# Shaping an antibody Fv against a Laceyella DUF4879 protein

The target, a DUF4879 domain-containing protein from Laceyella: MKGMVFMVKKGKGCTYALVTAMLLSGFAFPSVAGAAVTGHVYWSGAGVLYPGESIHSGKVFLPKGTKVLEITQIASGRDGEDPWQGSYEIKLLNRRGQVVDSCLGDNYNFQTTGECYLEGAKTGIHEVQITNLSSPEMNVLSAKLRD

The starting Fv: VH: EVQLVESGGGLVQPGGSLRLSCAASGFTLSNYEMNWVRQAPGKGLEWVGEIGSKARGSTTHYAESVKGRFTISRDDSKNSLYLQMNSLKTEDTAVYYCARLSYYWGGSSDDDDTNGPWGQGTTVTVSS VL: DIVMTQTPLSLSVTPGQPASISCKSSQSLVDDDGENLLNWVLQKPGQSPQRLIYEASKRFSGVPDRFSGSGSGTDFTLKISRVEAEDVGVYYCMQSFRFITFGQGTKLEIK

Numbering runs sequentially along each chain. Binder residues are marked heavy or light, and all others are the target's. Every structure and outcome here is computed, not measured.

The site spans strands bearing His56, Phe61 and Glu127 and loops bearing the basic Lys59, Arg95, Arg96 and Lys122.

## Heavy R56K, light D33T and F97Y

Heavy Arg56 pairs with Glu127, light Asp33 pairs with Lys122, and light Phe97 rests against Phe61 and Gly124. Would these changes be expected to raise or lower binding relative to the start?

Lower it, most likely, so the start remains the current lead. Heavy Lys56 keeps the salt bridge, and light Tyr97 adds a hydrogen bond to the Thr123 backbone. Light Thr33 trades an ion pair for a hydrogen bond to Arg96, possibly a poor exchange, though no change is isolated.

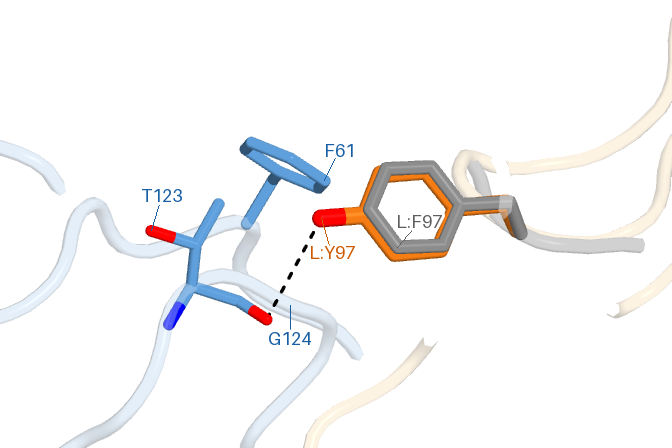
Light F97Y beside Phe61, Thr123 and Gly124, with the old side chain gray, the new one orange and the target blue. Only one of the repeated predictions is pictured each time, with dashes for its possible hydrogen bonds; the text counts only contacts that most of the models share.

## Light R98N

Light Arg98 lies against Phe61. Does asparagine improve on the current lead?

Yes, predicted binding improves, and the change is kept. Light Asn98 still touches Phe61, so the benefit may come from removing positive charge near a basic surface.

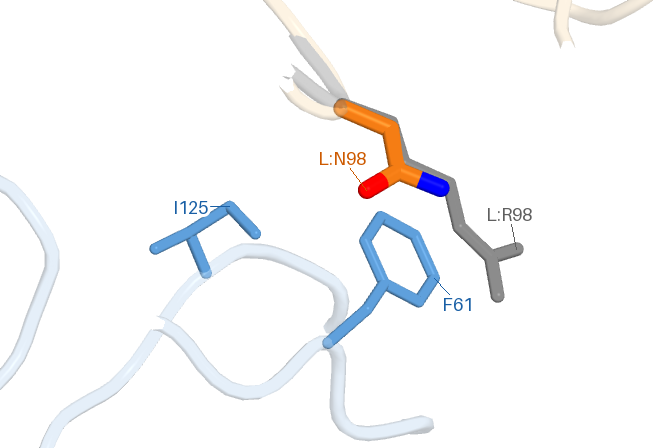
Light R98N with target Phe61 and Ile125.

## Heavy R56E and Y104L, light F97N

Heavy Arg56 pairs with Glu127, heavy Tyr104 touches Arg95, and light Phe97 touches Phe61. Is this mutant weaker or stronger?

Far weaker, by prediction, and it is dropped. No reliable bound arrangement emerges, so there are no contacts to read. Repulsion from Glu127 and the loss of aromatic packing are plausible causes.

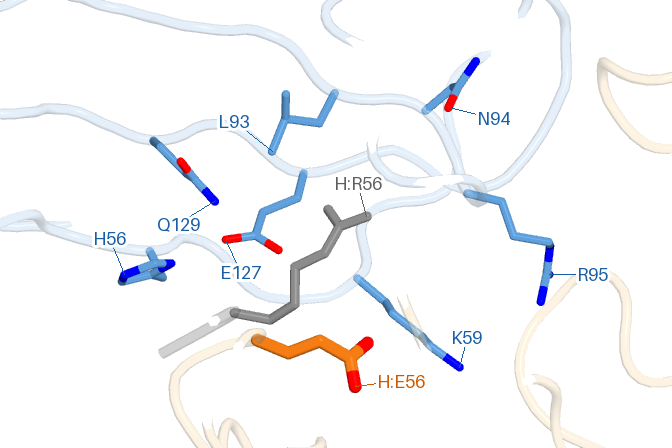
Heavy R56E with target His56, Lys59 and Glu127.

## Heavy Y104R

Heavy Tyr104 leans on Arg95. Would you expect arginine to destabilise the complex?

No, stability likely stays about the same, and the current lead stands. Heavy Arg104 touches both Arg95 and Arg96, but repulsion from Arg96 may cancel the extra packing.

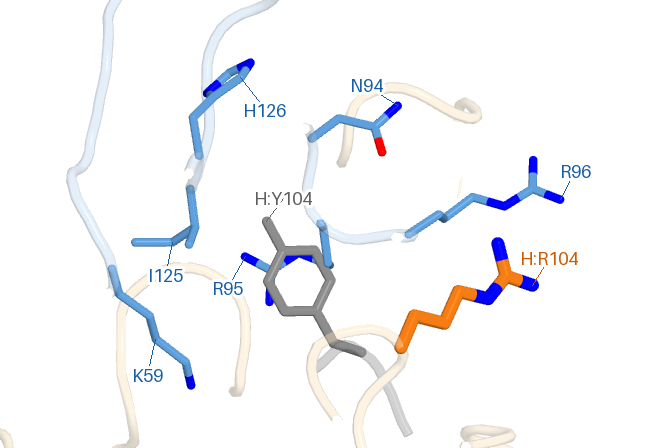
Heavy Y104R near target Arg95 and Arg96.

## Heavy R56T and Y104D, light E35D

Heavy Arg56 pairs with Glu127, heavy Tyr104 touches Arg95, and light Glu35 grazes Arg96. Would these changes disrupt binding?

Yes, modelled binding weakens, and none is kept. Light Asp35 gains a salt bridge to Arg96, but heavy Thr56 only brushes His56 and Glu127, and heavy Asp104 scarcely reaches Arg95. The shorter heavy-chain residues probably lose more than the new pair supplies.

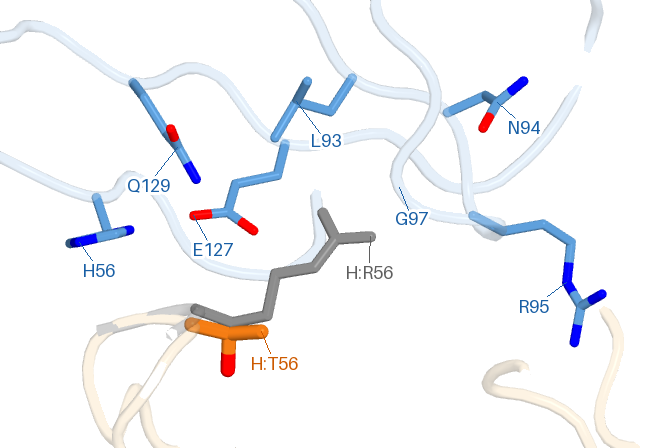
Heavy R56T with target His56 and Glu127.

## Heavy D113R, light D32E and S96E

Light Asp32 touches Lys122, while heavy Asp113 and light Ser96 make no lasting target contact. Does this mutant leave affinity intact?

Predicted affinity actually increases, and all three changes carry forward. Light Glu32 still touches Lys122, light Glu96 grazes Arg95, and heavy Arg113 finds no steady partner. Extra negative charge near the basic loop may help, but the contacts do not clearly explain the gain.

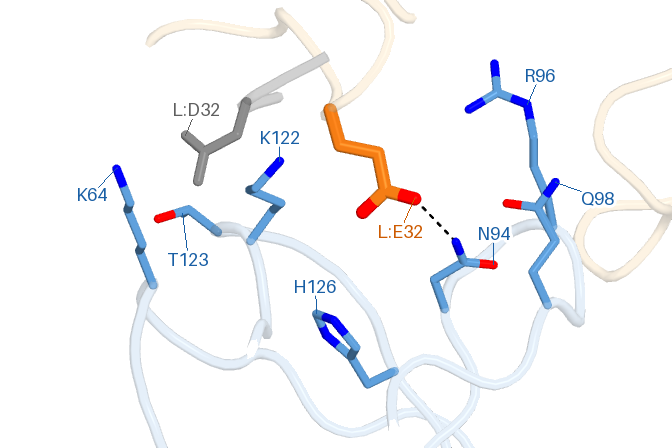
Light D32E with target Asn94, Arg96 and Lys122.

## Heavy G52L

Heavy Gly52 has no steady target contact. Would leucine be expected to raise or lower binding?

Neither, most likely, so glycine stays. Heavy Leu52 reaches Lys59, but that packing alone appears to add little.

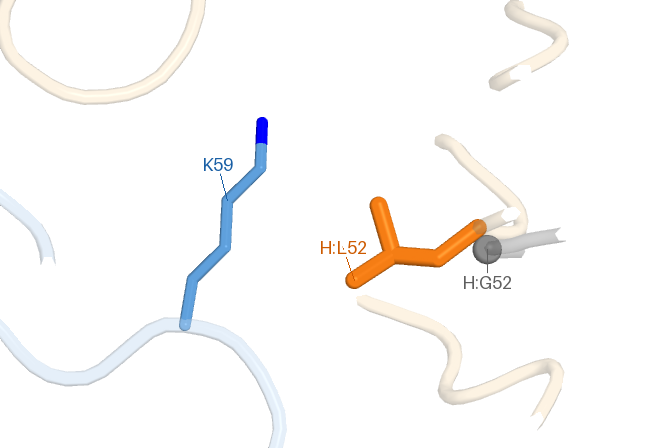
Heavy G52L beside target Lys59.

## Heavy M34I, light D33N and G34D

Light Asp33 now forms a salt bridge with Arg96, while heavy Met34 and light Gly34 lack steady target contacts. Does this mutant improve on the current lead?

No, predicted binding is on a par, and it is set aside. Light Asn33 touches Arg96 without the bridge, and the other two remain unengaged. Either that bridge is dispensable or light Asp34 compensates by preserving the loop's charge.

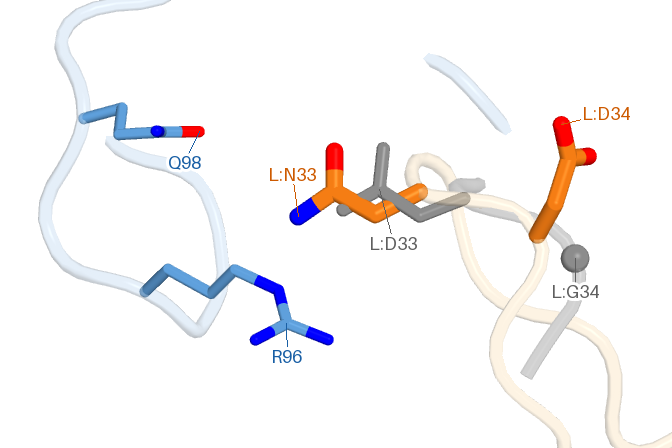
Light D33N and G34D with target Arg96 and Gln98.

## Heavy R56Q and G57H, light L37D

In the current lead, heavy Arg56 only skims Glu127 and nearby residues, heavy Gly57 grazes His56, and light Leu37 lies against Arg95. Is this mutant weaker or stronger?

Much weaker in the prediction, and it is discarded. Heavy His57 hydrogen-bonds to His56, light Asp37 pairs with Arg95, and heavy Gln56 brushes Lys59. However, heavy Thr59 leaves His56, heavy Trp105 leaves Lys59, and light Asp31 loses its bridge to Arg96. Those losses may outweigh the new polar contacts.

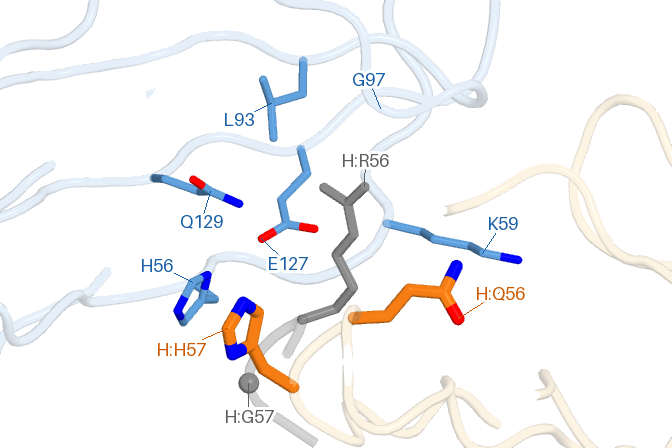
Heavy R56Q and G57H with target His56, Lys59 and Glu127.

## Heavy G52L and N115Q, light N36S

None of the three original residues steadily touches the target. Would you expect replacing them to destabilise the complex?

No, the complex is likely stabilised, and this becomes the current lead. Heavy Leu52 meets Lys59, heavy Trp105 shifts from Lys59 to Gly97, and light Asp33 loses packing against Arg96 but keeps its bridge. Leucine alone was neutral, so the other changes, still without steady contacts, may help indirectly through loop shape.

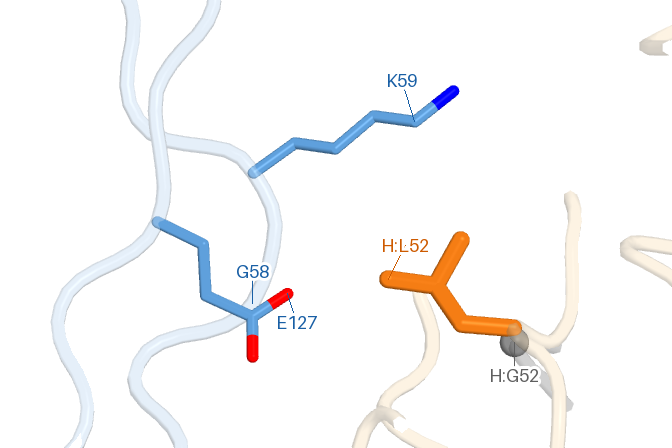
Heavy G52L with target Gly58, Lys59 and Glu127.

## Light L37P

Light Leu37 rests against Arg95. Does proline leave affinity intact?

Yes, computed affinity is about the same, and leucine stays. Proline keeps the contact and light Asp31 gains a bridge to Arg95. Meanwhile, light Phe97 loses its backbone hydrogen bond to Arg95 and heavy Thr59 leaves His56, so the effects may cancel.

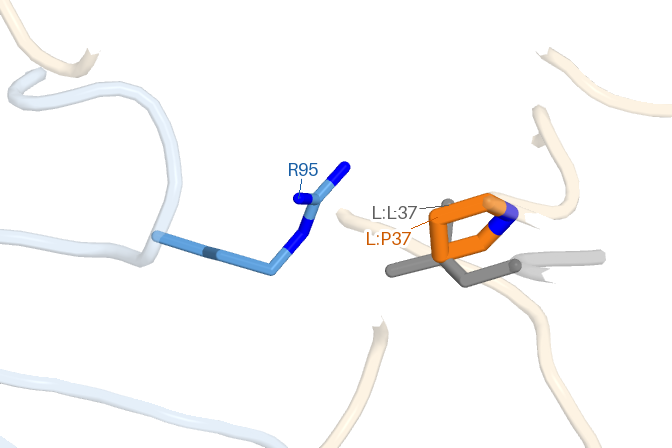
Light L37P beside target Arg95.

## Heavy T59I, light E32Q and F97R

Heavy Thr59 touches His56 and Gly58, light Glu32 touches Asn94 and Lys122, and light Phe97 covers Phe61, Thr123 and Gly124. Would these changes be expected to raise or lower binding?

Lower it sharply, most likely, so none is kept. Heavy Ile59 preserves its contacts, while light Gln32 trades Asn94 for a hydrogen bond to the Ile125 backbone. Light Arg97 retains Phe61 and bonds to the Thr123 backbone but packs less broadly. Removing an acid and adding a base probably suits this positive surface poorly.

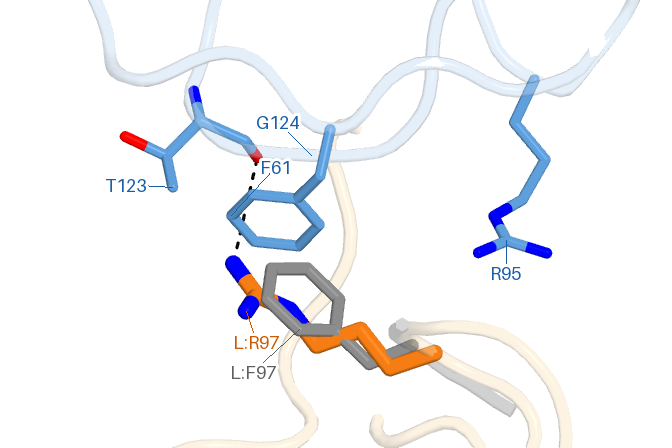
Light F97R with target Phe61, Arg95, Thr123 and Gly124.

## Heavy L52A, light E32D and N98R

Heavy Leu52 touches Lys59, light Glu32 touches Asn94 and Lys122, and light Asn98 touches Phe61. Does this mutant improve on the current lead?

No, predicted binding declines steeply, and it is dropped. Heavy Ala52 loses Lys59, light Asp32 loses Asn94, and heavy Trp105 moves from Gly97 to Lys59 and Arg95. Light Arg98 still touches Phe61 but undoes a change that helped by itself. Restored positive charge and shorter reach may both contribute.

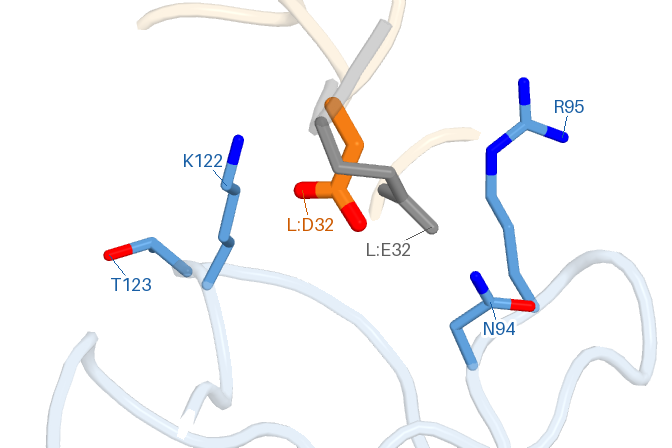
Light E32D with target Asn94 and Lys122.

## Heavy G57V, light D33Y and E96Q

Heavy Gly57 grazes His56, light Asp33 pairs with Arg96, and the backbone of light Glu96 hydrogen-bonds to Arg95. Is this mutant weaker or stronger?

Far weaker, as modelled, so the current lead stands. Light Tyr33 touches Arg96 and hydrogen-bonds to Asn94 and Gln98, and light Gln96 keeps the backbone bond. Heavy Val57 meets His56 as heavy Thr59 loses it. Removing two acids, or a flexible glycine, could explain the fall.

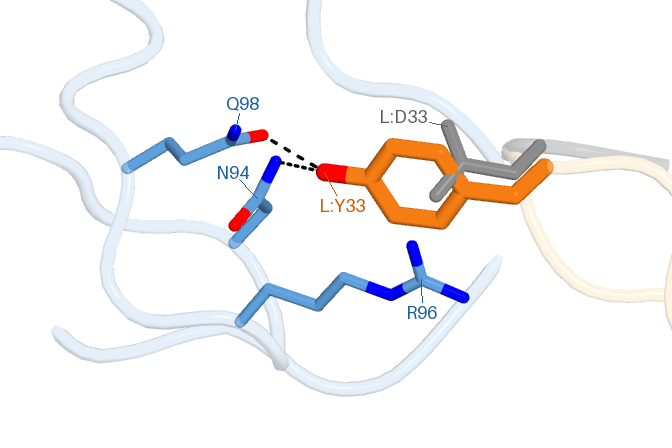
Light D33Y with target Asn94, Arg96 and Gln98.

## What does this target want from a binder?

The best design carries heavy G52L, D113R and N115Q with light D32E, N36S, S96E and R98N. It has a confidently modelled interface and is predicted to bind far better than the start.

Its sequence: VH: EVQLVESGGGLVQPGGSLRLSCAASGFTLSNYEMNWVRQAPGKGLEWVGEILSKARGSTTHYAESVKGRFTISRDDSKNSLYLQMNSLKTEDTAVYYCARLSYYWGGSSDDDRTQGPWGQGTTVTVSS VL: DIVMTQTPLSLSVTPGQPASISCKSSQSLVDEDGESLLNWVLQKPGQSPQRLIYEASKRFSGVPDRFSGSGSGTDFTLKISRVEAEDVGVYYCMQEFNFITFGQGTKLEIK

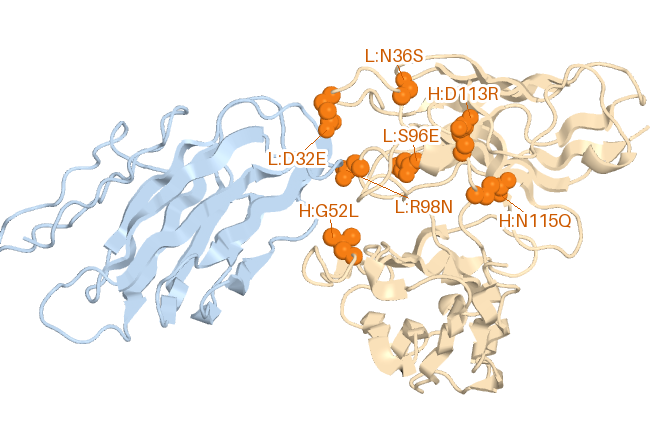
The final complex, with the target pale blue, the binder pale orange and side chains that differ from the start as orange spheres.

The predictions favor an acidic light chain facing the basic loops. Light Asp31, Asp33 and Glu55 pair with target Arg96, and light Glu32 reaches Asn94 and Lys122. Light Leu37 and the backbones of light Glu96 and light Phe97 hold Arg95. Beside Phe61, they favor an aromatic at light 97 and neutral asparagine over arginine at light 98.

Target Lys59 is best served by charge and packing together: salt bridges from heavy Glu33 and heavy Glu50, surrounded by heavy Leu52, heavy His61 and light Phe99. Acidic Glu127 takes a positive partner, heavy Arg56.

The predictions discourage adding positive charge near Phe61 or stripping light-chain acids without compensation. Every mutant replacing heavy Arg56, heavy Gly57 or light Phe97 also fares worse, although none of those changes is tested alone. A new hydrogen bond or salt bridge is no guarantee of better predicted binding when existing contacts are lost with it.